The target is heat shock protein 15.

Target sequence: MPELSFDAGTSQRIDVWLWCVRAFKTRSLAQKQIKSGHVRIDGDRAKPSDKVKIGQVVVIRRPGAERVLTVQGFLDTRGPASMAAACYIDTSPPPNPLLRAPVPKREKGAGRPTKKDRRAWDRLRGRTSR

Starting binder sequence: HPSEKEREEMMYNMIAEILADIIEELYDINYALWSRGVFSKKDFKALYDVILMLQDVYDILEAQ

All structures and binding outcomes here are computed predictions, and none comes from an assay.

## Candidate 1: I15Y

I15Y leaves predicted binding essentially unchanged. In this model, neither isoleucine nor tyrosine makes a consistent contact with the target from this position on helix 1. The binder settles a little differently, but the added ring appears to find nothing useful to do. The starting design remains the parent sequence.

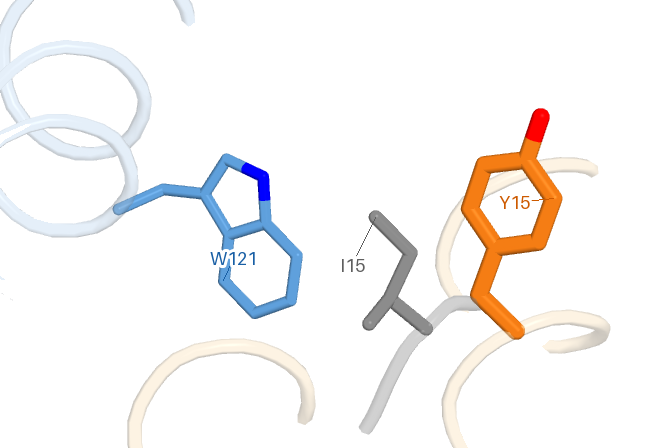
I15Y with target W121, showing the old side chain in gray, the new one in orange and the target residue in blue. These views use one predicted model apiece and draw its polar contacts as dashes; the text goes by what most predictions agree on, which may be fewer bonds.

## Candidate 2: Y27W

Y27W gives a large predicted loss. Y27, on helix 1, lies against target R78, a common arrangement for an aromatic ring and an arginine. With tryptophan there, the binder can no longer be placed reliably. Being aromatic is apparently not enough, and the larger indole may not fit the space that tyrosine fills.

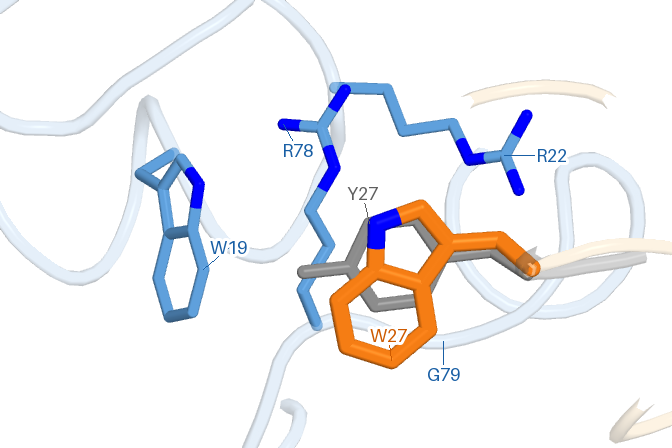
Y27W laid onto the earlier pose, with target W19, R22, R78 and G79.

## Candidate 3: D28Q

With D28Q, computed binding goes down sharply. From helix 1, D28 forms a salt bridge with target R22 and a hydrogen bond to the backbone of target A81. The glutamine variant has no well-defined binding mode. Glutamine can still hydrogen bond, but it is neutral and longer, so it probably has neither the charge nor the geometry this site favors.

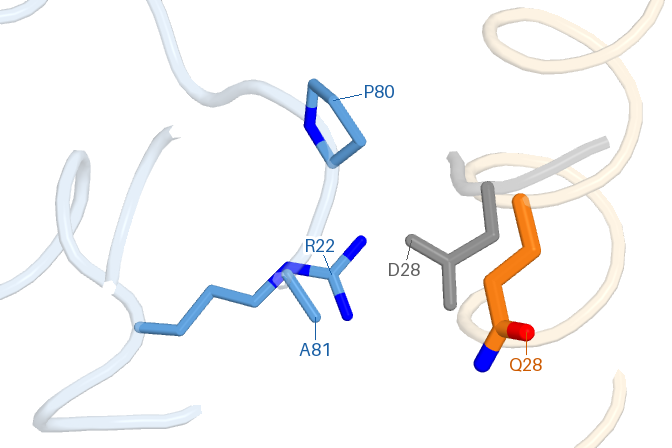
D28Q superimposed on the earlier pose, with target R22, P80 and A81.

## Candidate 4: Y58K

Y58K is far inferior by the score. The helix 2 tyrosine rests on target T26, and with lysine in its place the binder's position becomes uncertain. A flexible chain is likely a poor substitute for the broad ring, and a positive charge may also be unwelcome near target K25.

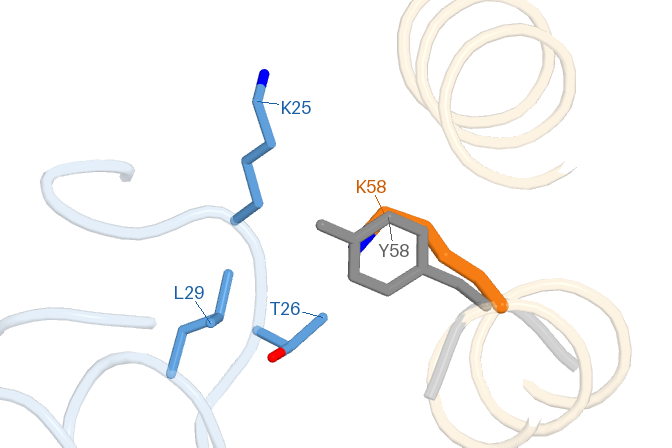
Y58K laid onto the earlier pose, with target K25, T26 and L29.

## Candidate 5: W34N

W34N greatly reduces predicted binding. W34, late in helix 1, covers target M1, whose flexible, nonpolar side chain pairs well with aromatic rings. Asparagine is small and polar and offers little comparable surface, which plausibly explains why this variant yields no convincing complex.

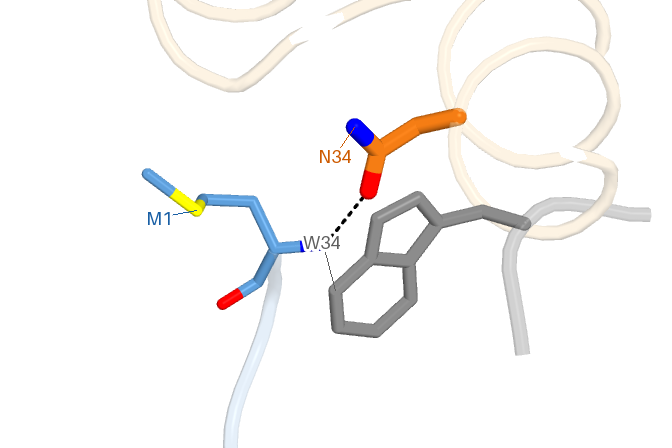
W34N shown with target M1.

## Candidate 6: D59L

D59L brings a large predicted loss. Near the end of helix 2, D59 hydrogen bonds to target T26. Leucine has a similar branched shape, but its side chain cannot accept a hydrogen bond, and the variant has no dependable placement. Polarity seems to matter more here than added hydrophobic surface.

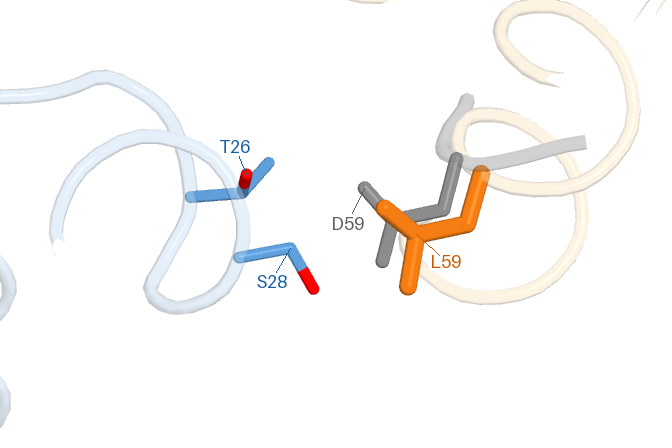
D59L superimposed on the earlier pose, with target T26 and S28.

## Candidate 7: Y31F + E62F

Computed binding goes down with Y31F + E62F. Y31 on helix 1 nestles against target P2, P80 and M83, while E62 at the end of helix 2 has no lasting partner. The new complex is too uncertain to assign contacts to either phenylalanine. The cost could come from the missing hydroxyl at 31, the new ring at 62, or both. The parent sequence is still the starting design.

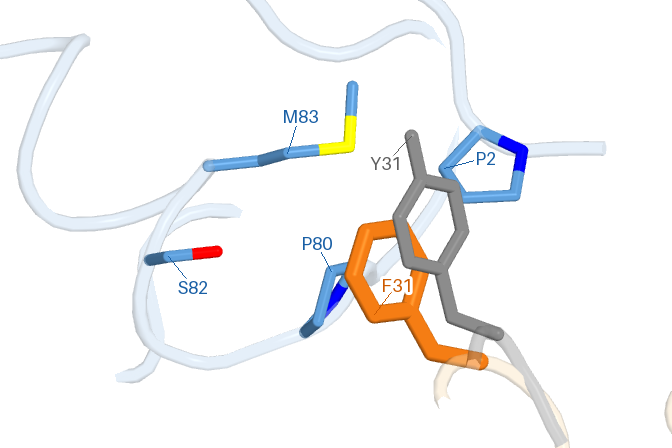
Y31F laid onto the earlier pose, with target P2, P80, S82 and M83.

## Candidate 8: F44Y

F44Y gives a large predicted gain and becomes the parent sequence. Both rings sit against target M1 and P2 from helix 2, so the local partners stay the same. The binder repositions, however, and its E24 now packs against target R22 as well as pairing with its charge. No hydrogen bond to the target appears for the new hydroxyl. Better overall seating may contribute, but the contacts do not explain the size of the gain.

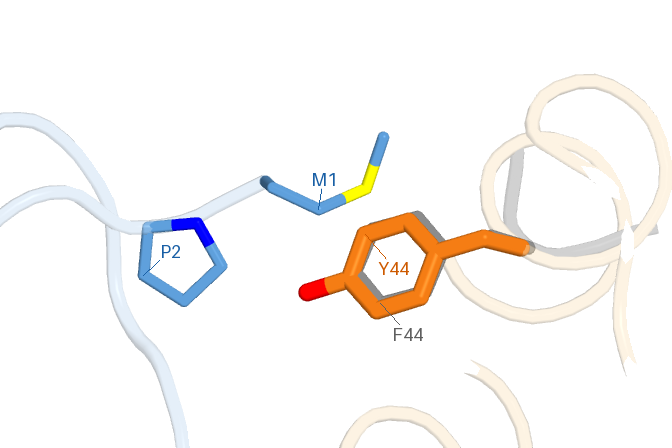
F44Y with target M1 and P2, the old binder laid onto the new pose.

## Candidate 9: L52W + E62Y

L52W + E62Y is far inferior to the new parent sequence by the score. In the middle of helix 2, L52 leans on target W19, whereas E62 still has no regular contact. The variant cannot be positioned with confidence. Tryptophan may crowd a spot that leucine already fills, although the tyrosine at 62 could also be responsible.

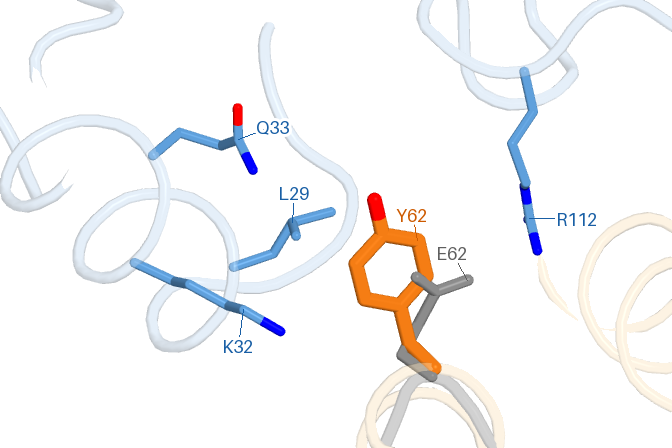
E62Y superimposed on the earlier pose, with target L29, K32, Q33 and R112.

## Candidate 10: Y44T + D59G

Predicted binding is much reduced by Y44T + D59G. These helix 2 edits remove the ring that meets target M1 and P2, along with the aspartate that touches and hydrogen bonds to target T26. No clear binding mode remains. Threonine is probably too short to stand in for the ring, and glycine may also loosen the helix, but their effects cannot be separated.

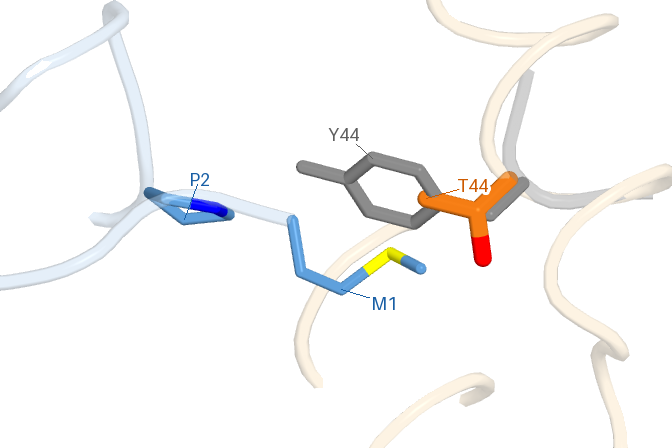
Y44T laid onto the earlier pose, with target M1 and P2.

## Candidate 11: K41M + Y44F

K41M + Y44F sends computed binding down steeply. In the parent sequence, K41 on helix 2 lies along target M1, and Y44 contacts target M1 and P2. The variant's placement is unreliable. Y44F undoes the edit from candidate 8, which could account for the loss by itself, so little can be concluded about methionine at 41.

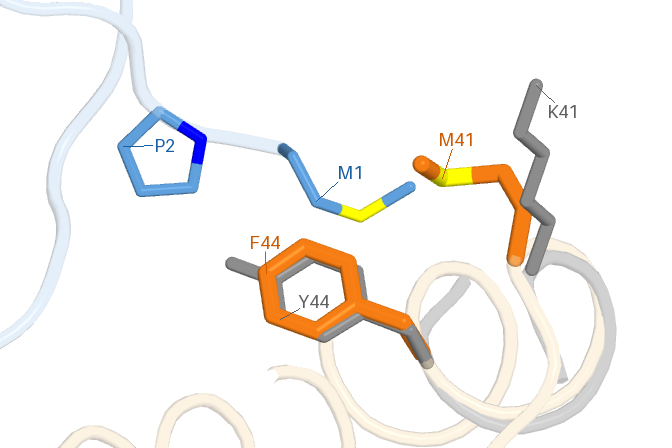
K41M + Y44F superimposed on the earlier pose, with target M1 and P2.

## Candidate 12: E24D

E24D is about level by the score and is not carried forward. On helix 1, E24 forms salt bridges with target R22 and R78. The shorter aspartate pairs with target K25 and R78 instead, while keeping the packing and backbone hydrogen bond with R22. In this background, exchanging one basic partner for another looks like an even trade.

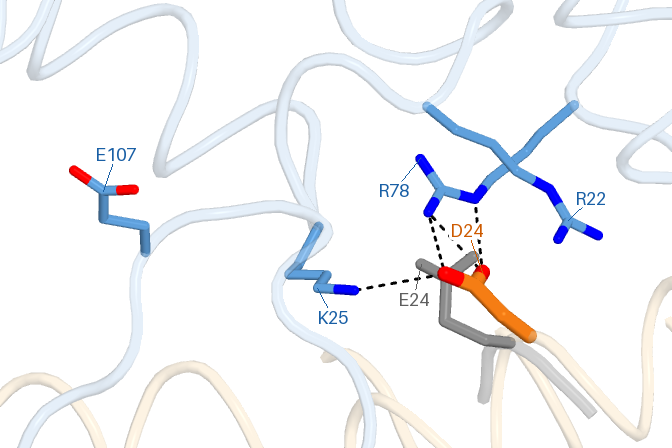
E24D shown with target R22, K25, R78 and E107.

## Candidate 13: A20G + E62L

A20G + E62L improves predicted binding, and both edits enter the parent sequence. On helix 1, A20 rests against target K25, which glycine only grazes. On helix 2, leucine replaces an unengaged glutamate and meets target L29. Binder E24 also loses its packing against target R22.

The nonpolar leucine pairing is a plausible source of the gain, but neither edit is tested alone. Phenylalanine and tyrosine at 62 both appear in losing pairs, so it would be unsafe to assume that any hydrophobic residue will do.

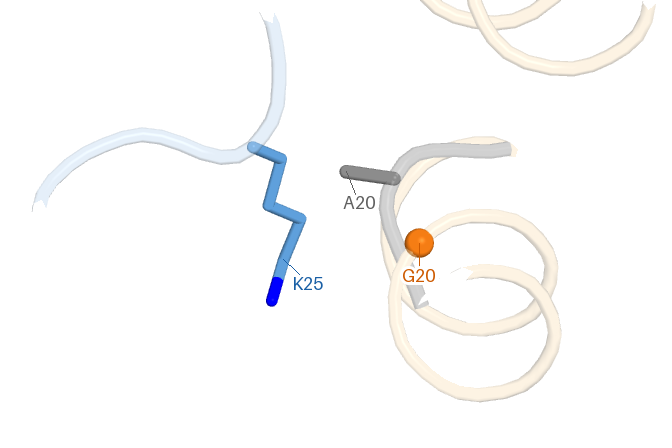
A20G shown with target K25.

## Candidate 14: W34Y

With W34Y, computed binding holds roughly steady, and the parent sequence keeps W34. Tyrosine takes over the helix 1 contact with target M1 as the binder adjusts its position. Set beside the loss with asparagine, this suggests that a broad ring matters at 34, but that it need not be an indole.

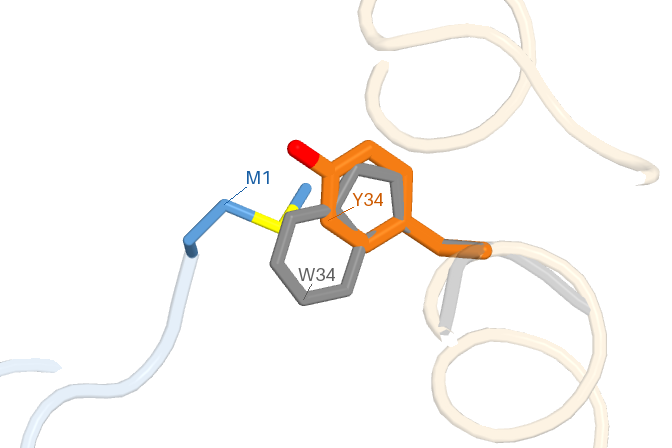
W34Y with target M1, the old binder laid onto the new pose.

## Candidate 15: G20K + W34D

G20K + W34D produces a large predicted loss. Both positions are on helix 1, where G20 skims target K25 and W34 covers target M1, and the variant has no trustworthy placement. Aspartate at 34 resembles the unfavorable asparagine in being small and polar. Lysine at 20 may add repulsion from target K25, though its share of the loss is unknown.

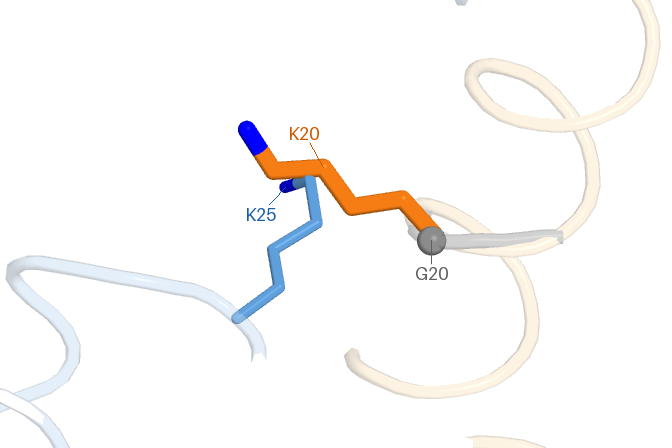
G20K laid onto the earlier pose, with target K25.

## Candidate 16: R7E

R7E makes no appreciable difference to predicted binding and is not kept. Early in helix 1, R7 has no persistent contact with the target. The binder shifts with the edit, and glutamate just brushes target K116. The charges are complementary, but such a glancing approach probably contributes little.

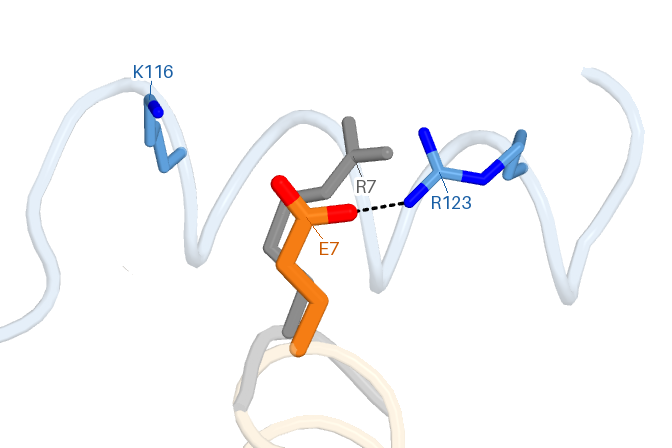
R7E with target K116 and R123, the old binder superimposed on the new pose.

## Candidate 17: E24D

E24D, now made alongside G20 and L62, is superior by the score and joins the parent sequence. As before, the helix 1 acid swaps its salt bridge from target R22 to K25, retaining the bridge to target R78 and the backbone hydrogen bond with R22. This time it also restores packing against R22, the binder moves, and binder D21 gains a salt bridge with target K25.

Those additions may explain why an edit that is neutral in candidate 12 helps here. Perhaps glycine at 20 leaves target K25 more room to reach the acids. An edit's value can depend on the sequence around it.

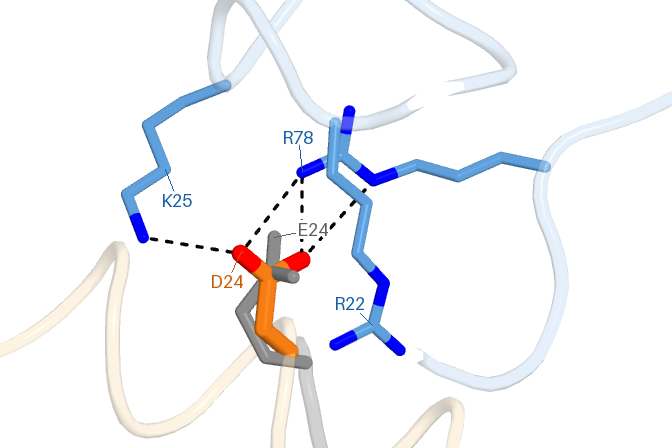
E24D shown with target R22, K25 and R78.

## Candidate 18: M14L

M14L leaves computed binding about where it is, so the parent sequence retains M14. This helix 1 methionine touches target D117 and W121, whereas leucine holds no consistent contact in the repositioned complex. Either the methionine contacts are worth little or the shift makes up for them.

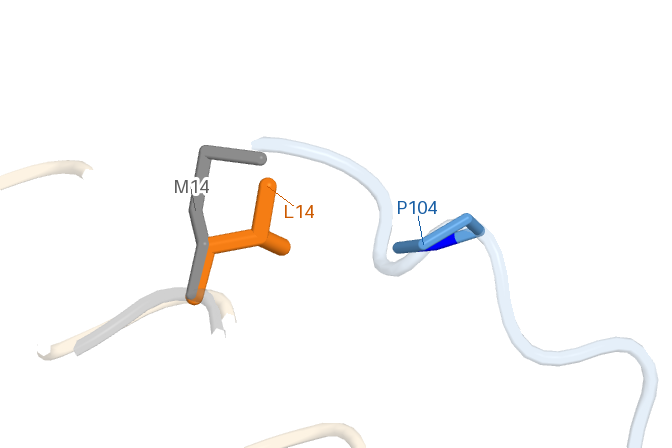
M14L with target P104, the old binder laid onto the new pose.

## The resulting design

Candidate 17 is the best overall. It carries A20G + E24D + F44Y + E62L, is far superior to the start by the score, and has a confidently predicted interface.

Final binder sequence: HPSEKEREEMMYNMIAEILGDIIDELYDINYALWSRGVFSKKDYKALYDVILMLQDVYDILLAQ

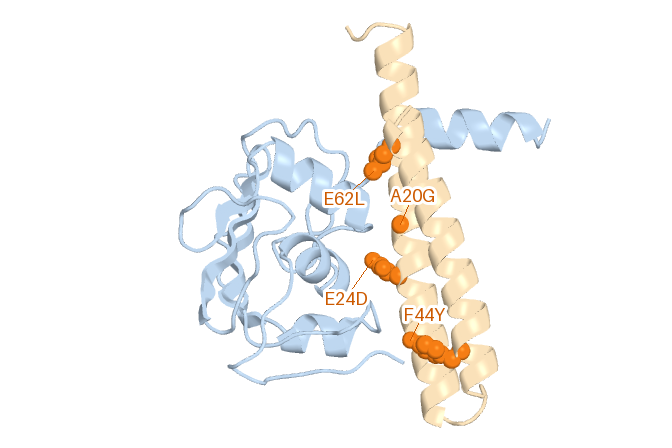
The whole final complex, with the target in pale blue, the binder in pale orange and side chains that differ from the start as orange spheres.

## What the predictions favor

The predictions favor acidic side chains on helix 1 facing the target's basic residues: D21 toward K25, D24 toward K25 and R78, and D28 toward R22. Binder Y27 adds a ring against target R78, while Y48, which is never varied, hydrogen bonds to target T77 and the R78 backbone.

Around target M1 and P2, they favor an aromatic cluster of binder Y31, tryptophan or tyrosine at 34, and tyrosine over phenylalanine at 44. Further along helix 2, the favored design sets L52 against target W19, uses Y58 for packing and D59 for hydrogen bonding at target T26, and places L62 against target L29. The support for L62 comes only in combination with G20.

The clearest things to avoid, for predicted binding, are small polar residues at 34, tryptophan at 27, lysine at 58, and giving up the aspartates at 28 and 59. The edits tried at binder positions 7, 14 and 15 make little computed difference.